Side-chain edits to a nanobody against HTATIP2

The target is the oxidoreductase HTATIP2.

Target sequence: MAAPGGGGSCFVLGASGATGQALLKELCAQRPFSRVTVIGRRQMSLPEGCGVAVEQAVVDFERLGEHADAFRGHDVGFCCLGTTRSKAGADGFVRVDRDYVAQAAELARAGGCKHFVLQSSQGANERSNFLYLRVKGEVEKLVEAVGFDRCTILRPAVLLCARQEFRPAEWITQRVLGFGARFFPTAYSVPVETVARAMVACVVQPSGEKVEVLENKAIHQLGKAVPQLGT

Starting nanobody, numbered sequentially along the chain: EVQLLESGGGEVQPGGSLRLSCAASGFTVSNYHLSWYRQAPGKQREWVSVITRNDFTLYAESVKGRFTISRDNAKNTLYLQMSSLRAEDTAVYYCAKGKTPGSIFLVDYWGQGTLVTVKP

Folding the sequences together gives this model.
Amino acid sequence: MAAPGGGGSCFVLGASGATGQALLKELCAQRPFSRVTVIGRRQMSLPEGCGVAVEQAVVDFERLGEHADAFRGHDVGFCCLGTTRSKAGADGFVRVDRDYVAQAAELARAGGCKHFVLQSSQGANERSNFLYLRVKGEVEKLVEAVGFDRCTILRPAVLLCARQEFRPAEWITQRVLGFGARFFPTAYSVPVETVARAMVACVVQPSGEKVEVLENKAIHQLGKAVPQLGT
Amino acid sequence: EVQLLESGGGEVQPGGSLRLSCAASGFTVSNYHLSWYRQAPGKQREWVSVITRNDFTLYAESVKGRFTISRDNAKNTLYLQMSSLRAEDTAVYYCAKGKTPGSIFLVDYWGQGTLVTVKP
Repeated sequence: MAAPGGGGSCFVLGASGATGQALLKELCAQRPFSRVTVIGRRQMSLPEGCGVAVEQAVVDFERLGEHADAFRGHDVGFCCLGTTRSKAGADGFVRVDRDYVAQAAELARAGGCKHFVLQSSQGANERSNFLYLRVKGEVEKLVEAVGFDRCTILRPAVLLCARQEFRPAEWITQRVLGFGARFFPTAYSVPVETVARAMVACVVQPSGEKVEVLENKAIHQLGKAVPQLGT
Repeated sequence: EVQLLESGGGEVQPGGSLRLSCAASGFTVSNYHLSWYRQAPGKQREWVSVITRNDFTLYAESVKGRFTISRDNAKNTLYLQMSSLRAEDTAVYYCAKGKTPGSIFLVDYWGQGTLVTVKP
């Protein structure tokens, strides 16, 4: 569990993705931890002016057990790791979004991690006919089975990403023109920055539940709150 | 002493069925996540299926819908029911015990293996 006012250590998987980049910026700004380790397959550019020392551990996800040291000594693990079927194929999607995540969770627990925070998806269901939702549901079950002291699963709806290649897509045009989204935006979408703030909020706030599932509405609510417990 | 002893392998025609058993001793099967793995000649060992302590089951995509993992806690035994077998299922099958009660893919004990051959 993160110490109020900074202290302890966390790792971030998937920091190069949209949510992961937003999360790294939040960790730099809010400083709930004194040490942040980005675990990824490649070195990445870090946010400018980050107020926290950020270490990078480059690992081979196909041989993750050989990199157990990267997972040792962290209080909290954040997992934003993921790919898409279109980028990695069906088998690659399963390998990244389920197998790598489950293996990383096991190594994290063995390394002393007490709180694991998983980015999943609205509609995650291991019995779904849709591969994306089925894989997300399966990994939720596997991560729960690891047995962390605290396990937080966020199920965001459609991620809104202002700075990614998705930005010039019809999503932005439809929002500007006021199509559909003006009626129920929080039911069907969430900004990546809001997800990132919710991830930080859930580690700096106490919880009475061992496993907590945050649906899109709760993510919006937590992502608006300003952490006040350290003041 | 933890021991895992697989049995039930053999030769089968394509489309056929086999039931593998893994008799466990030295630990209680209901306290751990248990898995089946397989290794085809010249290939790396690959995960096939897991049953968790709380009876959630999960399968590799290549066997989903054809294989069923189960266990009998009274007999301290893990099973793999295989149906609709294909030539690519030919392999030595191993049962595996998770290293800790929370371990799924971190294995500390393997059985000796039982050979399954699906005739071309």

Every structure and outcome here comes from computation, and none from an assay.

Trial 1 makes F105N in CDR3, and predicted affinity decreases sharply. In the starting design, binder Phe105 lies against the target's helical residues Ala102, Gln103 and Glu106, and its backbone hydrogen-bonds to Glu106. With asparagine, the model cannot place the binder reliably. A small polar amide probably cannot replace the ring's broad contact. The starting design remains the current lead.

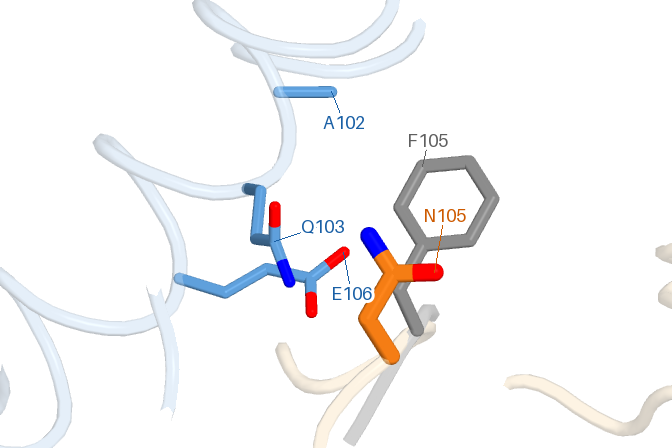
F105N near target Ala102, Gln103 and Glu106, with the old side chain gray, the new one orange and target residues blue. These views use one predicted model apiece and draw its polar contacts as dashes; only those that persist from model to model count as bonds in the text.

Trial 2, F105I, has a strongly negative predicted effect and is dropped. No dependable binding arrangement emerges. Isoleucine is hydrophobic but branched and shorter than phenylalanine, which suggests that nonpolar character alone is insufficient against this helix.

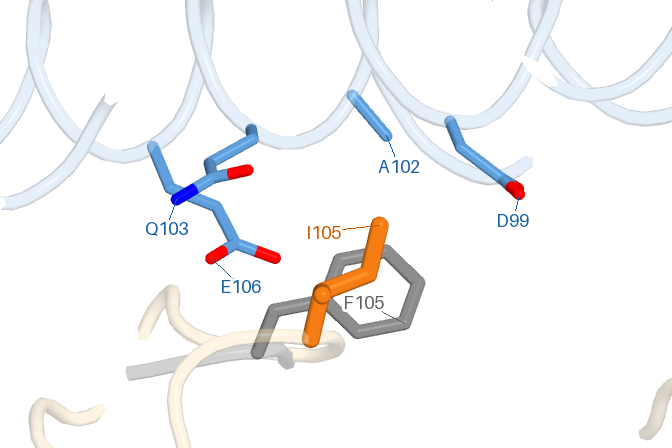
F105I beside target Asp99, Ala102, Gln103 and Glu106.

Trial 3 introduces G102K in CDR3, and the design is much less likely to bind, by the model. Binder Gly102 only grazes target Ala145 and Val146, and the lysine variant has no trustworthy placement. Repulsion from nearby target Arg109 is one possible cause. The current lead stands.

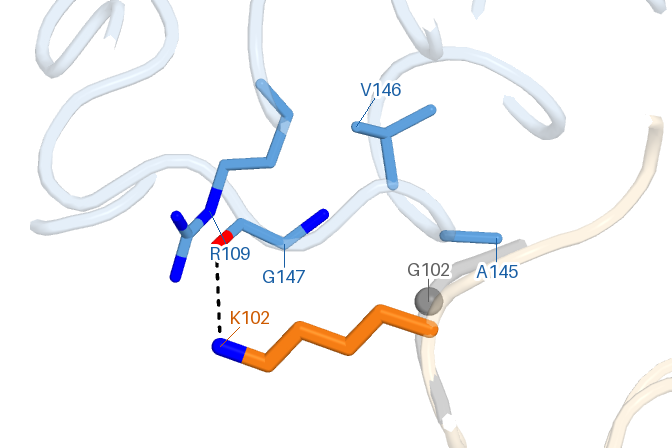
G102K with target Arg109, Ala145, Val146 and Gly147.

Trial 4, H33Y in CDR1, is predicted to be very harmful and is discarded. Binder His33 rests on target Ala145 and hydrogen-bonds to its backbone. With tyrosine the complex becomes uncertain, perhaps because the longer side chain cannot make that bond in the same space.

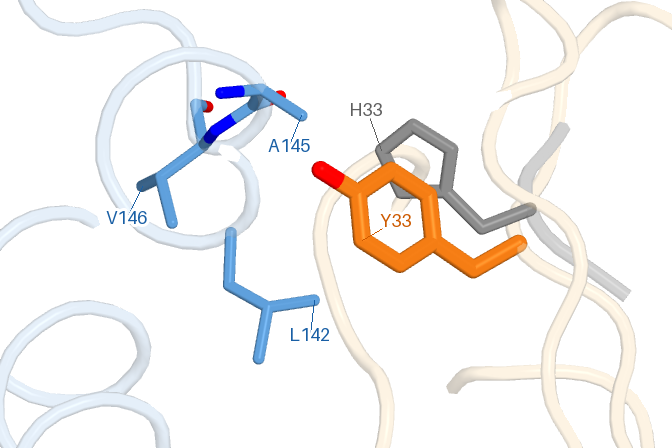
H33Y near target Leu142, Ala145 and Val146.

In trial 5, F105M decreases predicted affinity and is not kept. The loss is smaller than with asparagine or isoleucine, though the binder's position is again unresolved. Flexible methionine may mimic part of the ring's contact with the target helix without supplying its flat face.

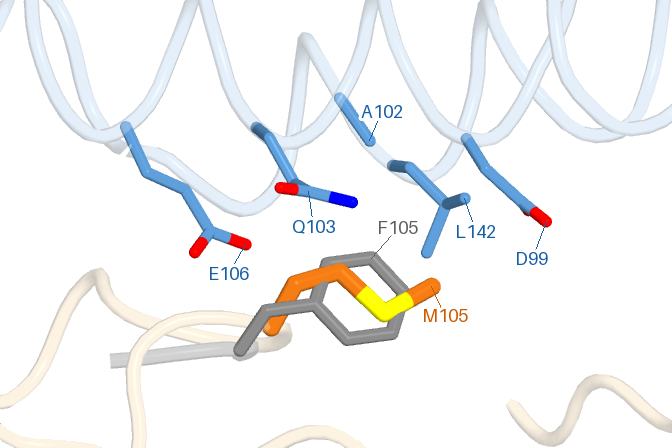
F105M among target Asp99, Ala102, Gln103, Glu106 and Leu142.

Trial 6 makes F56V in CDR2, with a negative predicted effect. Binder Phe56 leans on target Glu126, in a loop, and Lys141, in a helix. Even charged side chains offer carbon segments for a ring to cover, and valine may be too short to reach them, although no reliable structure confirms this. Phenylalanine stays.

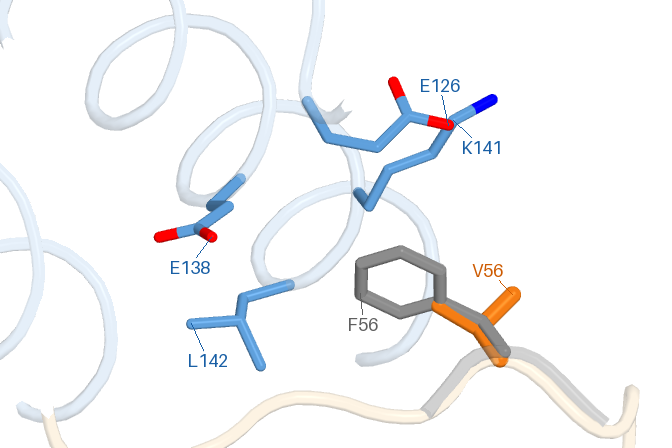
F56V with target Glu126, Glu138, Lys141 and Leu142.

Trial 7, T52F in CDR2, leaves the design less likely to bind, by the model. Binder Thr52 makes only marginal contact with target Ala145, and the variant cannot be positioned with confidence. There may be too little room for a ring. The edit is set aside.

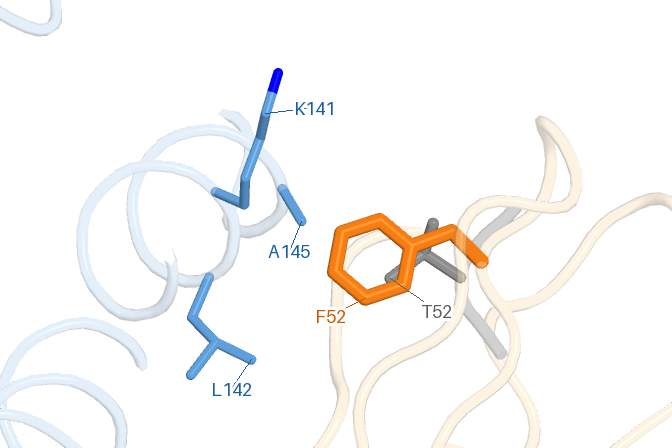
T52F beside target Lys141, Leu142 and Ala145.

With L58K in CDR2, trial 8 brings a large decrease in predicted affinity. Binder Leu58 nestles among target Arg98, Glu138 and Leu142, while lysine yields no credible complex. Although it could in principle pair with Glu138, burying a positive charge beside Arg98 and Leu142 plausibly costs more. Leucine is retained.

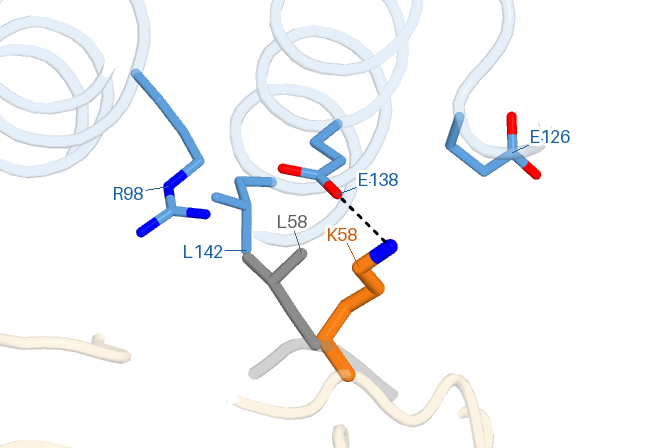
L58K with target Arg98, Glu126, Glu138 and Leu142.

Trial 9 tests F56P, which is predicted to be strongly harmful and is dropped. The ring that met target Glu126 and Lys141 is gone, and the binding geometry is uncertain. Proline also constrains the backbone and removes its amide hydrogen, which may explain why it fares worse than valine.

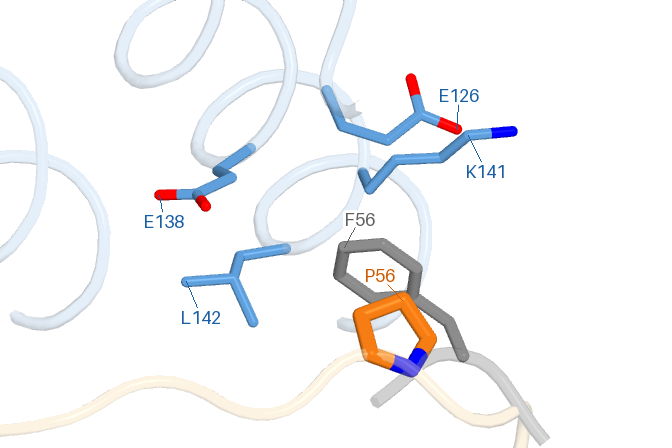
F56P near target Glu126, Glu138, Lys141 and Leu142.

Trial 10 makes F105H, and the predicted effect is strongly negative. Histidine offers the target helix a flat ring, but a smaller, more polar one, and the model settles on no convincing arrangement. Together, the replacements suggest that this position needs size, flatness and hydrophobicity at once. The current lead is unchanged.

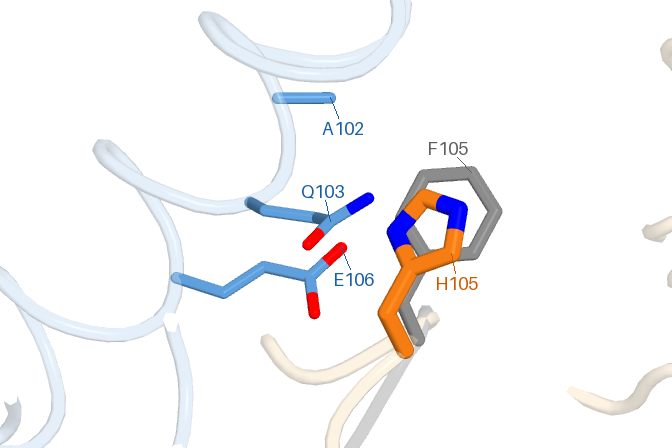
F105H beside target Ala102, Gln103 and Glu106.

Trial 11 makes Y59Q in CDR2, and predicted affinity increases sharply. Binder Tyr59 only brushes target Arg98, and glutamine makes no persistent target contact. Elsewhere, binder Phe56 gains contact with target Leu142, while binder Phe105 loses its packing against target Glu106. These shifts do not clearly explain so large a gain. The Y59Q design becomes the current lead.

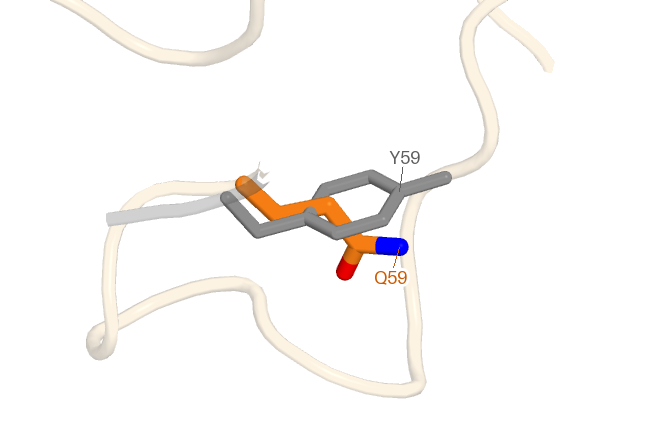
Y59Q, with no target residue close enough to draw.

Trial 12 adds T52I, which is predicted to be harmful. In the current lead, binder Thr52 sits against target Ala145, and isoleucine does likewise. Binder Glu61 gains contact with target Val94, but binder Phe56 loses target Leu142. As with T52F, a larger nonpolar group seems to suit this spot less than small, polar threonine, which is kept.

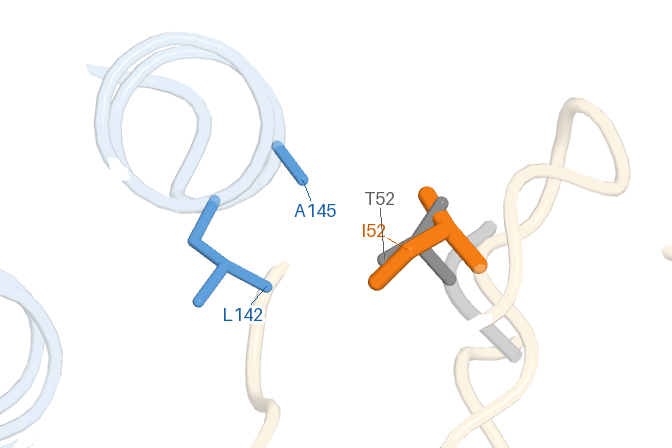
T52I near target Leu142 and Ala145.

Trial 13, G102F, makes the design more likely to bind, by the model. Binder Gly102 skims target Glu106, Ala145 and Val146, whereas phenylalanine settles against target Arg109 and Val146. Binder Phe105 also picks up target Leu142. An uncharged ring can lie along arginine and cover valine, so lysine's earlier loss probably reflects its chemistry more than its bulk. G102F joins Y59Q in the current lead.

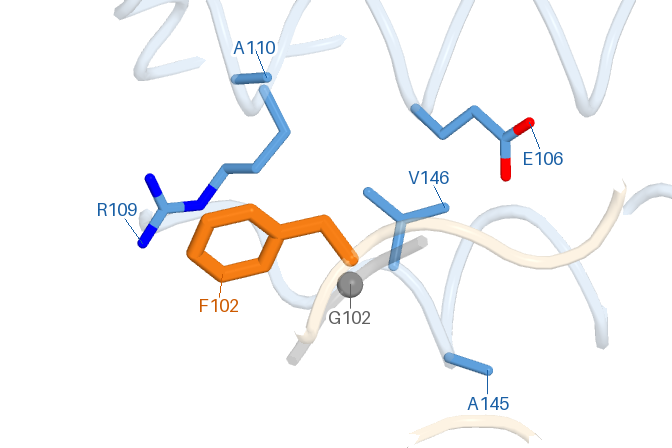
G102F among target Glu106, Arg109, Ala110, Ala145 and Val146.

Trial 14 adds V107P in CDR3, which is predicted to be helpful and is carried forward. Neither valine nor proline holds a lasting target contact, but binder Phe105 now reaches target Asp99, and binder Leu106 reaches target Gln103. Proline may steady the loop in a shape that presents these neighbours to the helix.

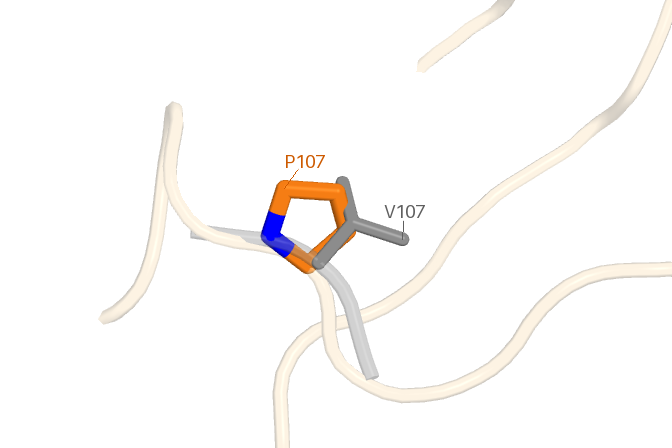
V107P, with no target residue near enough to be shown.

The best design overall is Y59Q/G102F/V107P, with a confidently modelled interface and predicted affinity far above that of the start.

Final sequence: EVQLLESGGGEVQPGGSLRLSCAASGFTVSNYHLSWYRQAPGKQREWVSVITRNDFTLQAESVKGRFTISRDNAKNTLYLQMSSLRAEDTAVYYCAKGKTPFSIFLPDYWGQGTLVTVKP

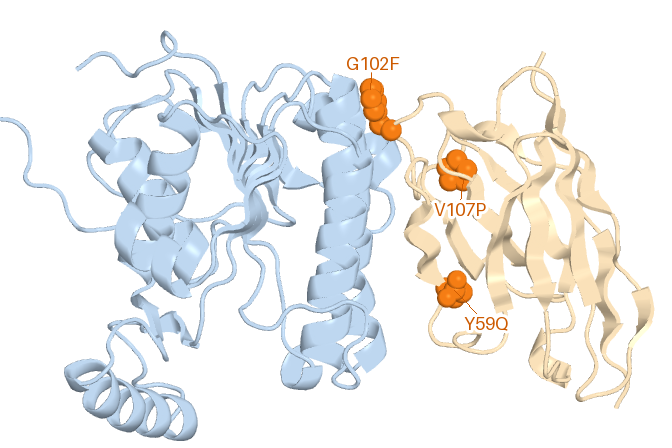
The whole final complex, with the target pale blue, the binder pale orange and side chains that differ from the start as orange spheres.

On this largely helical site, the predictions favor hydrophobic side chains supported by backbone hydrogen bonds. In the binder's CDR3, the backbones of Ile104, Phe105 and Leu106 all bond to target Glu106. Position 105 prefers phenylalanine to every alternative tried, covering target Asp99, Ala102, Gln103 and Leu142. Another phenylalanine at binder position 102 extends the interface over target Arg109, Ala110 and Val146.

Elsewhere on the binder, the predictions favor His33 and a small Thr52 against target Ala145, a ring at position 56 against target Lys141 and Leu142, and Leu58 among target Arg98, Glu138 and Leu142. Framework Glu61 and Lys64 form modelled salt bridges with target Arg134 and Glu138, respectively, though no trial tests them. Binder Gln59 and Pro107 are favored without steady target contact. The changes to avoid in the binder, by the model, are lysine at 58 or 102, bulkier residues at 33 or 52, and loss of phenylalanine at 56 or 105.